A binder for this site on a Clostridium SMI1/KNR4 family protein has to deal with two kinds of chemistry at once. Aromatic and aliphatic side chains offer surface to bury, but they lie among many carboxylates and a pair of arginines, charged groups that are costly to shield from water unless they find a partner.

The target sequence is MSKLTKYIEDLRKKYGDAIVTKESHYDDMMLLKVPEPLREFYREYESLEMPFGIIDSIEISIRSSEAEPFKSEGWFSFGADRYFSFWLCAYKEDNYGNSIISWDHDIDDEIEAMDNNIIDFLNDMKEEYEEYRKE

The binder, a 93-residue miniprotein that meets the target with its third and fourth helices, starts as PPIALNPKEKEEAIEALKEIKSLVKNKNIDFLIELVKETLEDLEEFTPKIAIELGAFLWRLLAMAEEGVIKNSKQERDQSMAYIDKFIEELRQ

All structures here are computer models, and every effect on binding is predicted from them rather than measured.

Does Arg60→Ile, in the binder's third helix, reduce its affinity for the target? Yes, predicted affinity falls sharply from that of the starting design. Arg60 forms a salt bridge with the target's Asp56 and rests against its Ser64, whereas the isoleucine variant cannot be placed on the target with confidence. A short hydrocarbon cannot pair with a carboxylate, so the missing salt bridge is a likely cause. The starting design remains the running best.

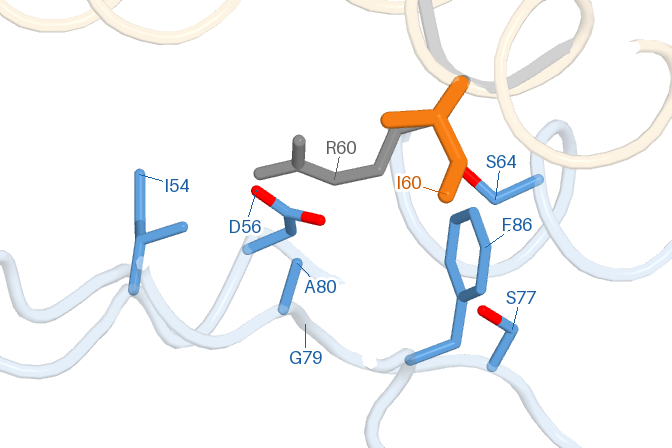
Arg60→Ile is laid onto the earlier design's pose, with the old side chain in gray, the new one in orange and target residues, including Asp56 and Ser64, in blue. Throughout, dashed lines are the polar contacts of just the one model drawn; the text goes by what most predictions agree on, which may be fewer bonds.

Will Ala63→Val, a turn further along that helix, let the binder engage the target more strongly? No, it is predicted to bind about as strongly. Both side chains lie against the target's Ile60 and Arg63. Elsewhere, the binder's Lys49 gains a salt bridge to target Asp109 and its Trp59 shifts toward target Arg63 and Ser64, while its Arg60 and Met64 lose touch with target Ser64 and Ile60, respectively. These changes may offset one another, and alanine stays.

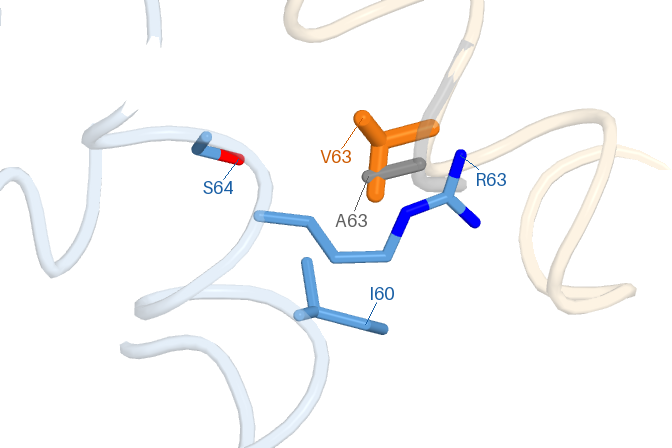
Ala63→Val is shown beside the target's Ile60, Arg63 and Ser64.

Is Arg60→Tyr a gain, a loss or neutral for binding? It is a large predicted loss. In place of the arginine's contacts with target Asp56 and Ser64, there is again no dependable model of the complex. Tyrosine is large and can donate a hydrogen bond, which suggests that bulk and polarity do not make up for arginine's charge and flexible reach.

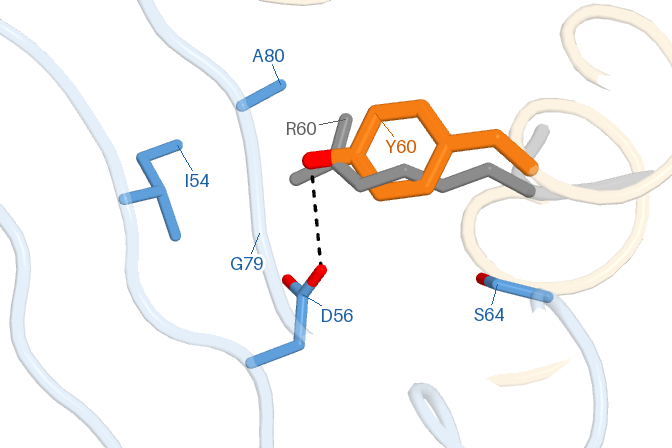
Arg60→Tyr appears with target residues including Ile54, Asp56 and Ser64.

Following Phe57→Lys in the third helix, how does the binder compare with the running best? It is predicted to bind worse. The phenylalanine only grazes the target's Phe86, and the lysine actually makes fuller contact with that ring. The price may be a charged group drawn partly out of water. The binder's Glu53 also ends up near the target's Asp106, where the two acids could repel each other. Phenylalanine is retained.

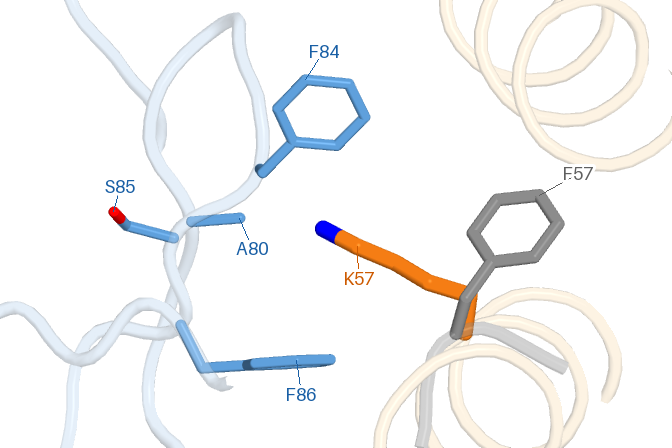
Phe57→Lys is drawn with the target's Ala80, Phe84, Ser85 and Phe86.

Does Ala82→Val, in the fourth helix, weaken the binder's hold on the target? Yes, computed affinity decreases, and the edit is dropped. Neither side chain touches the target consistently. The binder's Arg60 loses its contact with target Ser64, but that also happens with Ala63→Val at no net cost, so the contacts do not explain this result.

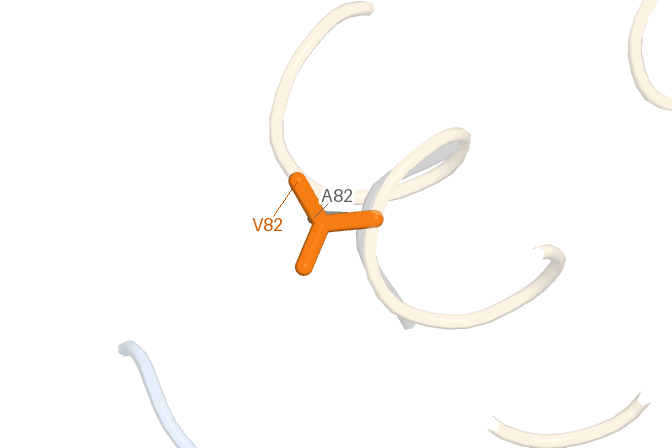
Ala82→Val is shown with no target residue near enough to draw.

Will Trp59→Val, in the third helix, make the binder engage more strongly? Yes, much more strongly by prediction, and this variant becomes the running best. Tryptophan lies across the target's Glu66 and Ala67, while valine keeps only the contact with Ala67. In a binder loop, Ser73 gains a hydrogen bond to the target's Glu49. One reading is that the bulky indole hinders the seating of the binder, whereas a compact nonpolar group is enough to cover an alanine's methyl.

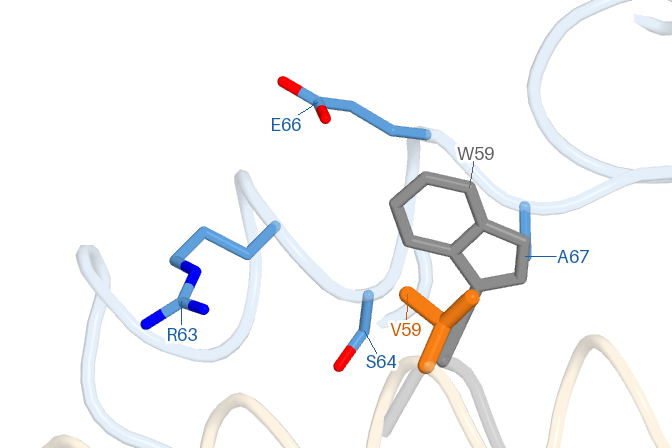
Trp59→Val is seen against the target's Arg63, Ser64, Glu66 and Ala67.

Does Ala56→Gly count as a gain, a loss or a neutral change? It is a large loss in predicted binding against the new running best. This third-helix alanine nestles against the target's Phe70 and Phe86, but glycine makes only glancing contact with target Ala67 and Phe86. Removing the methyl group probably leaves a gap beside the rings, and glycine's flexibility may also destabilize the helix.

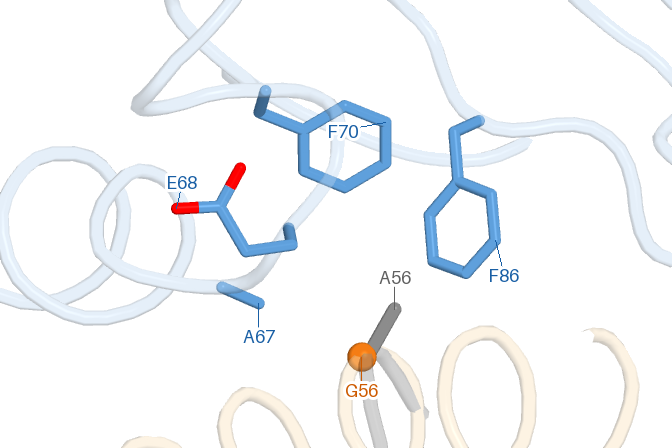
Ala56→Gly is shown among the target's Ala67, Glu68, Phe70 and Phe86.

How does a binder carrying Ala63→Trp compare with the running best? It is expected to bind far worse. Alanine fits against the target's Ile60 and Arg63, and with tryptophan no reliable binding arrangement emerges. Since valine is tolerated here, the space between the helices seems to admit a little extra volume but not an indole.

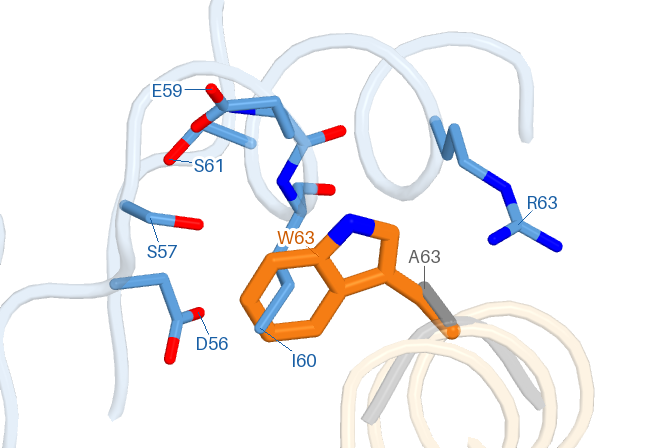
Ala63→Trp is overlaid on the earlier design's pose, near target residues including Asp56, Ile60 and Arg63.

Does Leu62→Glu, also in the third helix, lower affinity? No, predicted affinity holds steady. Leucine just brushes the target's Arg63, whereas glutamate forms a salt bridge with it, and the binder's Val59 picks up contact with target Ser64. An ion pair can cost about as much in lost hydration as it returns in attraction, which may be the case here. The edit is not carried forward.

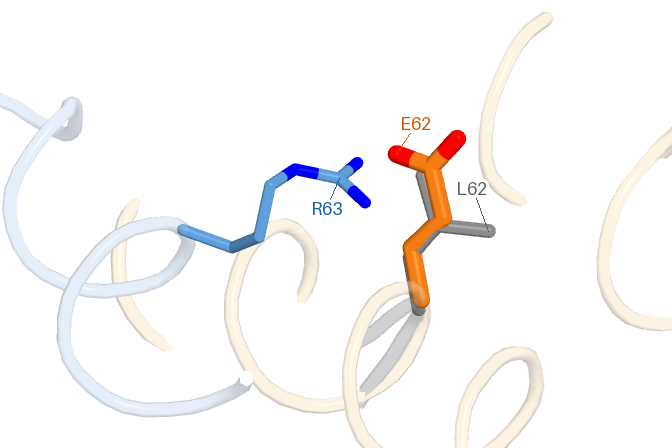
Leu62→Glu is drawn next to the target's Arg63.

Will Tyr83→Ile, in the binder's fourth helix, strengthen binding? No, the variant is predicted to bind less strongly. The tyrosine leans on the target's Phe84 and hydrogen-bonds both to that residue's backbone and to target His105. Isoleucine keeps the packing but has no hydroxyl for those bonds, and the binder's Glu53 loses its own hydrogen bond to His105. These polar losses plausibly outweigh a new contact between binder Val59 and target Ser64.

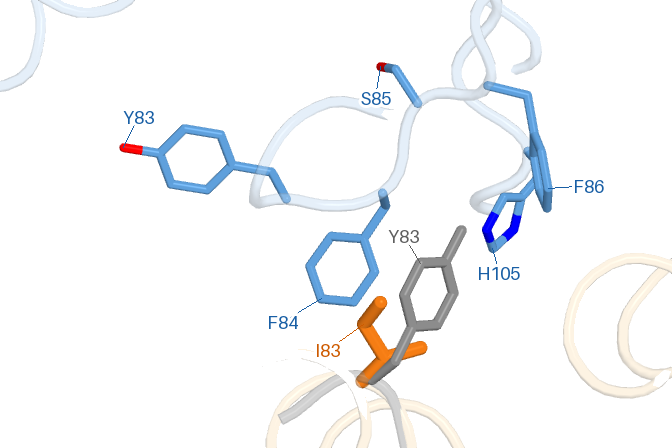
The binder's Tyr83→Ile edit appears with target residues including Phe84, Ser85 and His105.

Is Glu53→His, in the third helix, a gain, a loss or neutral? It is predicted to be neutral. Glutamate touches and hydrogen-bonds to the target's His105, but lies near the like charge of target Asp109. Histidine gives up both the bond and the repulsion, settling against target Trp103 and His105. Meanwhile the binder's Glu90 gains a hydrogen bond to His105, and its Val59 reaches target Ser64. The exchange looks roughly even, and glutamate stays.

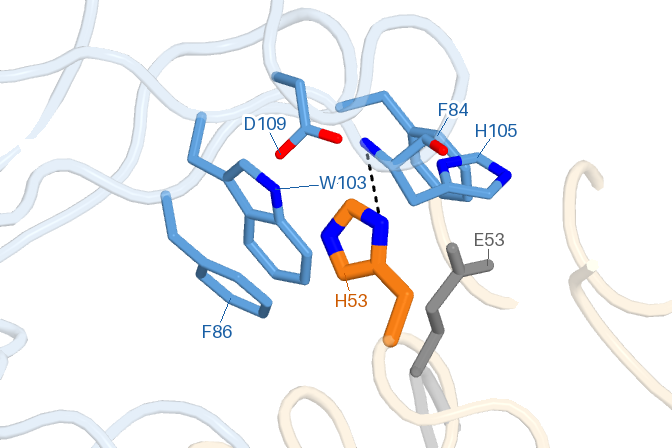
Glu53→His is shown with target residues including Trp103, His105 and Asp109.

After Arg60→Leu, how does binding compare with that of the running best? It is far worse in the prediction. Arginine again pairs with target Asp56 and touches Ser64, while the leucine variant has no convincing placement. With isoleucine, tyrosine and leucine all faring badly despite their different shapes, the positive charge they all lack is the simplest explanation.

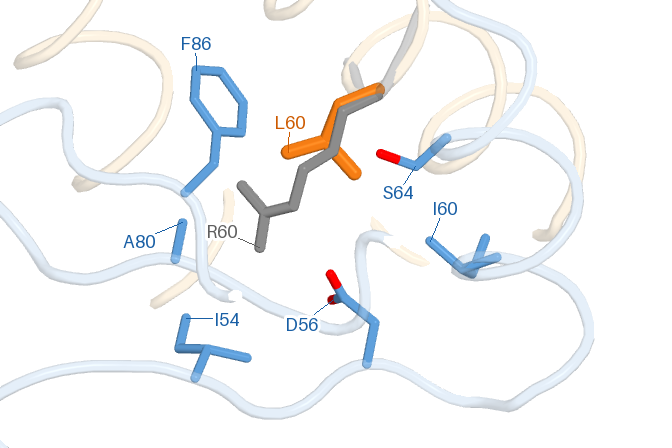
Arg60→Leu is drawn among target residues including Asp56, Ile60 and Ser64.

Does Glu76→Ala, in the fourth helix, reduce affinity? No, predicted affinity increases, and the edit joins Val59 in the running best. Glutamate bridges to the target's Arg82 and lies against its Ile54, but also sits near its negatively charged Glu49. Alanine only skims Ile54. The binder's Val69 now meets target Ile60, and its Gln75 touches target Glu49 and hydrogen-bonds to the backbone of target Met50. These contacts and the relief of repulsion apparently outweigh three losses: the salt bridge, binder Glu53's hydrogen bond to target His105, and binder Gln79's contact with target Arg82.

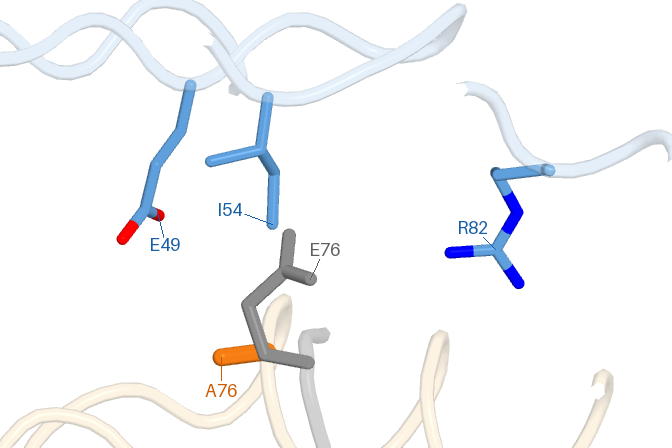
Glu76→Ala is seen with the target's Glu49, Ile54 and Arg82.

Will Glu53→Ala let the binder grip the target more tightly? No, its predicted grip is far weaker. In the running best, Glu53 still rests against the target's His105, even without the hydrogen bond, and with alanine the bound arrangement becomes uncertain. Because histidine serves about as well as glutamate in the earlier trial, this position probably needs enough length to reach His105 more than it needs a negative charge.

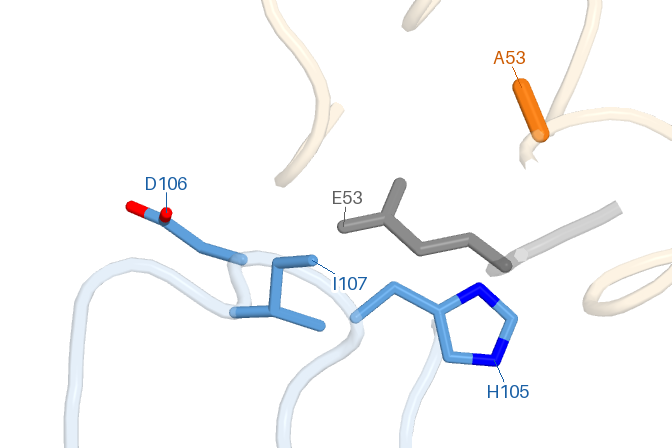
Glu53→Ala is superimposed on the earlier design's pose, beside the target's His105, Asp106 and Ile107.

Does Pro48→Ser, in the loop leading into the binder's third helix, bring a gain, a loss or no change? It brings a predicted gain, and is carried forward with Val59 and Ala76. Neither residue makes lasting contact with the target, so the interface offers no direct explanation. Serine allows the backbone more freedom than proline and might help the neighboring helix settle, but that is conjecture.

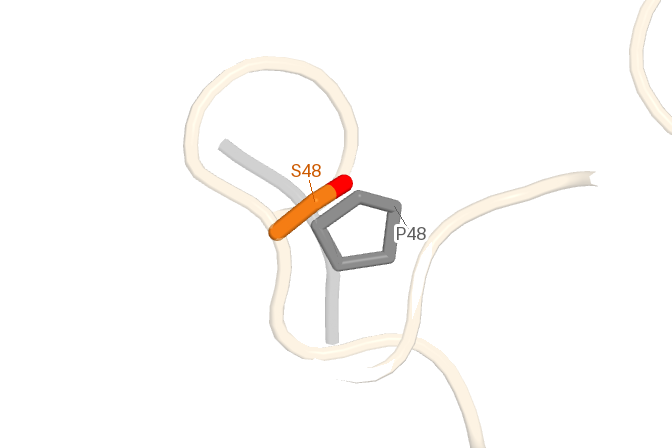
Pro48→Ser is shown with no target residue within drawing range.

With Lys86→Met in the fourth helix, how does the binder measure up to the running best? It is predicted to bind comparably. Lysine lies along the target's Phe84 and forms a salt bridge with its Asp106. Methionine keeps the first contact and trades the second for packing against target His105, while binder Val59 adds a contact with target Ser64. Extra packing seems to compensate for the ion pair, and lysine is retained.

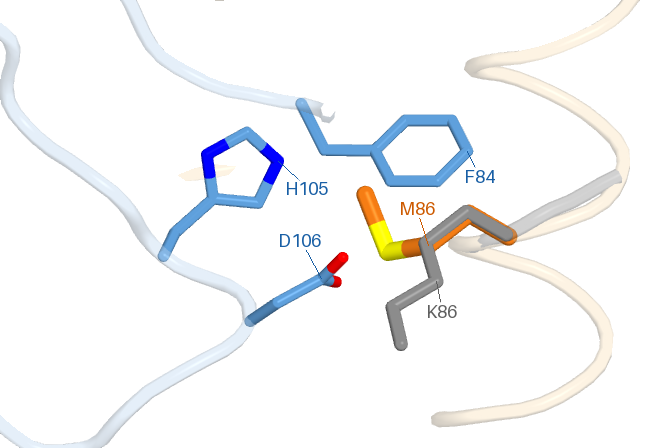
Lys86→Met appears beside the target's Phe84, His105 and Asp106.

Does Leu62→Val cost the binder any affinity? No, modelled affinity is about the same, and leucine stays. Both side chains make only marginal contact with the target's Arg63, and the loss of a salt bridge between binder Lys49 and target Asp108 has little apparent effect. Together with the glutamate trial, this suggests that position 62 contributes little to the interface.

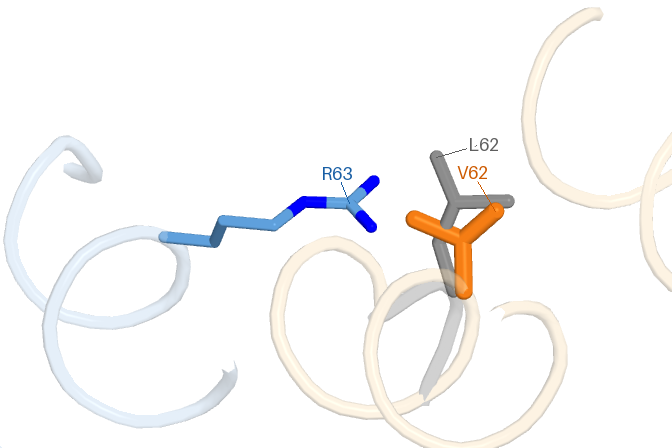
Leu62→Val is shown alongside the target's Arg63.

Will Gln75→Ile, in the fourth helix, let the binder engage more strongly? No, about as strongly by prediction, so glutamine is kept. It contacts the target's Glu49 and Ile54 and hydrogen-bonds to the target backbone at Met50 and Gly53. Isoleucine cannot make those bonds, and instead sits against target Ala18 and Ile54. This patch appears to accept either a polar or a nonpolar partner.

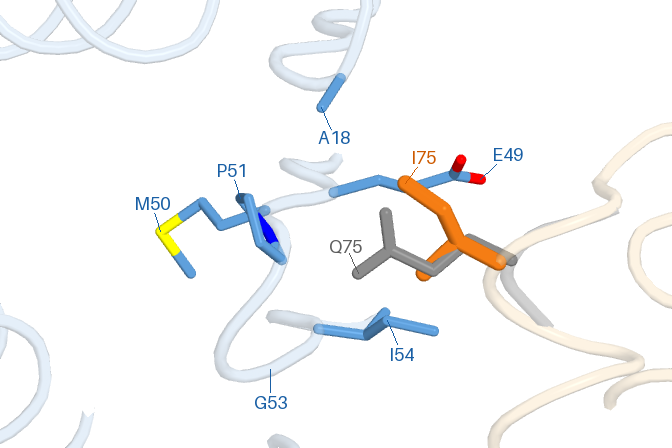
Gln75→Ile is drawn with target residues including Ala18, Glu49, Met50, Gly53 and Ile54.

The best design overall carries Trp59→Val + Glu76→Ala + Pro48→Ser. It is predicted to bind far better than the start, and its interface is modelled with confidence. Its sequence is PPIALNPKEKEEAIEALKEIKSLVKNKNIDFLIELVKETLEDLEEFTSKIAIELGAFLVRLLAMAEEGVIKNSKQARDQSMAYIDKFIEELRQ

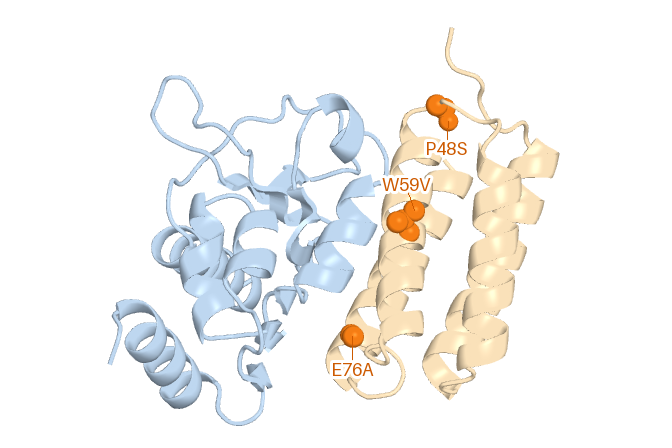
The whole final complex shows the target in pale blue and the binder in pale orange, with the side chains that differ from the start as orange spheres.

For this target, the predictions favor a third helix with arginine at position 60 to pair with target Asp56, and alanine at 56 to fit against target Phe70 and Phe86. Binder position 53 calls for a side chain that reaches target His105, such as glutamate or histidine. Small nonpolar residues suit the stretch facing target Ile60, Arg63 and Ala67: alanine or valine at binder position 63, and valine at 59.

On the fourth helix, they favor tyrosine at 83, which in the final model packs against target Asp81, Phe84 and His105 and hydrogen-bonds to Asp81 and the nearby backbone. They also prefer alanine to glutamate at binder position 76, near target Glu49. Binder positions 62, 75 and 86 tolerate the alternatives tried, while away from the interface serine is preferred to proline at 48 and alanine to valine at 82.

The predictions argue against an uncharged residue at binder position 60, tryptophan at 59 or 63, lysine at 57, and trimming 53 to alanine or 56 to glycine. Nor do they reward every salt bridge, particularly one that brings a binder acid close to one of the target's own.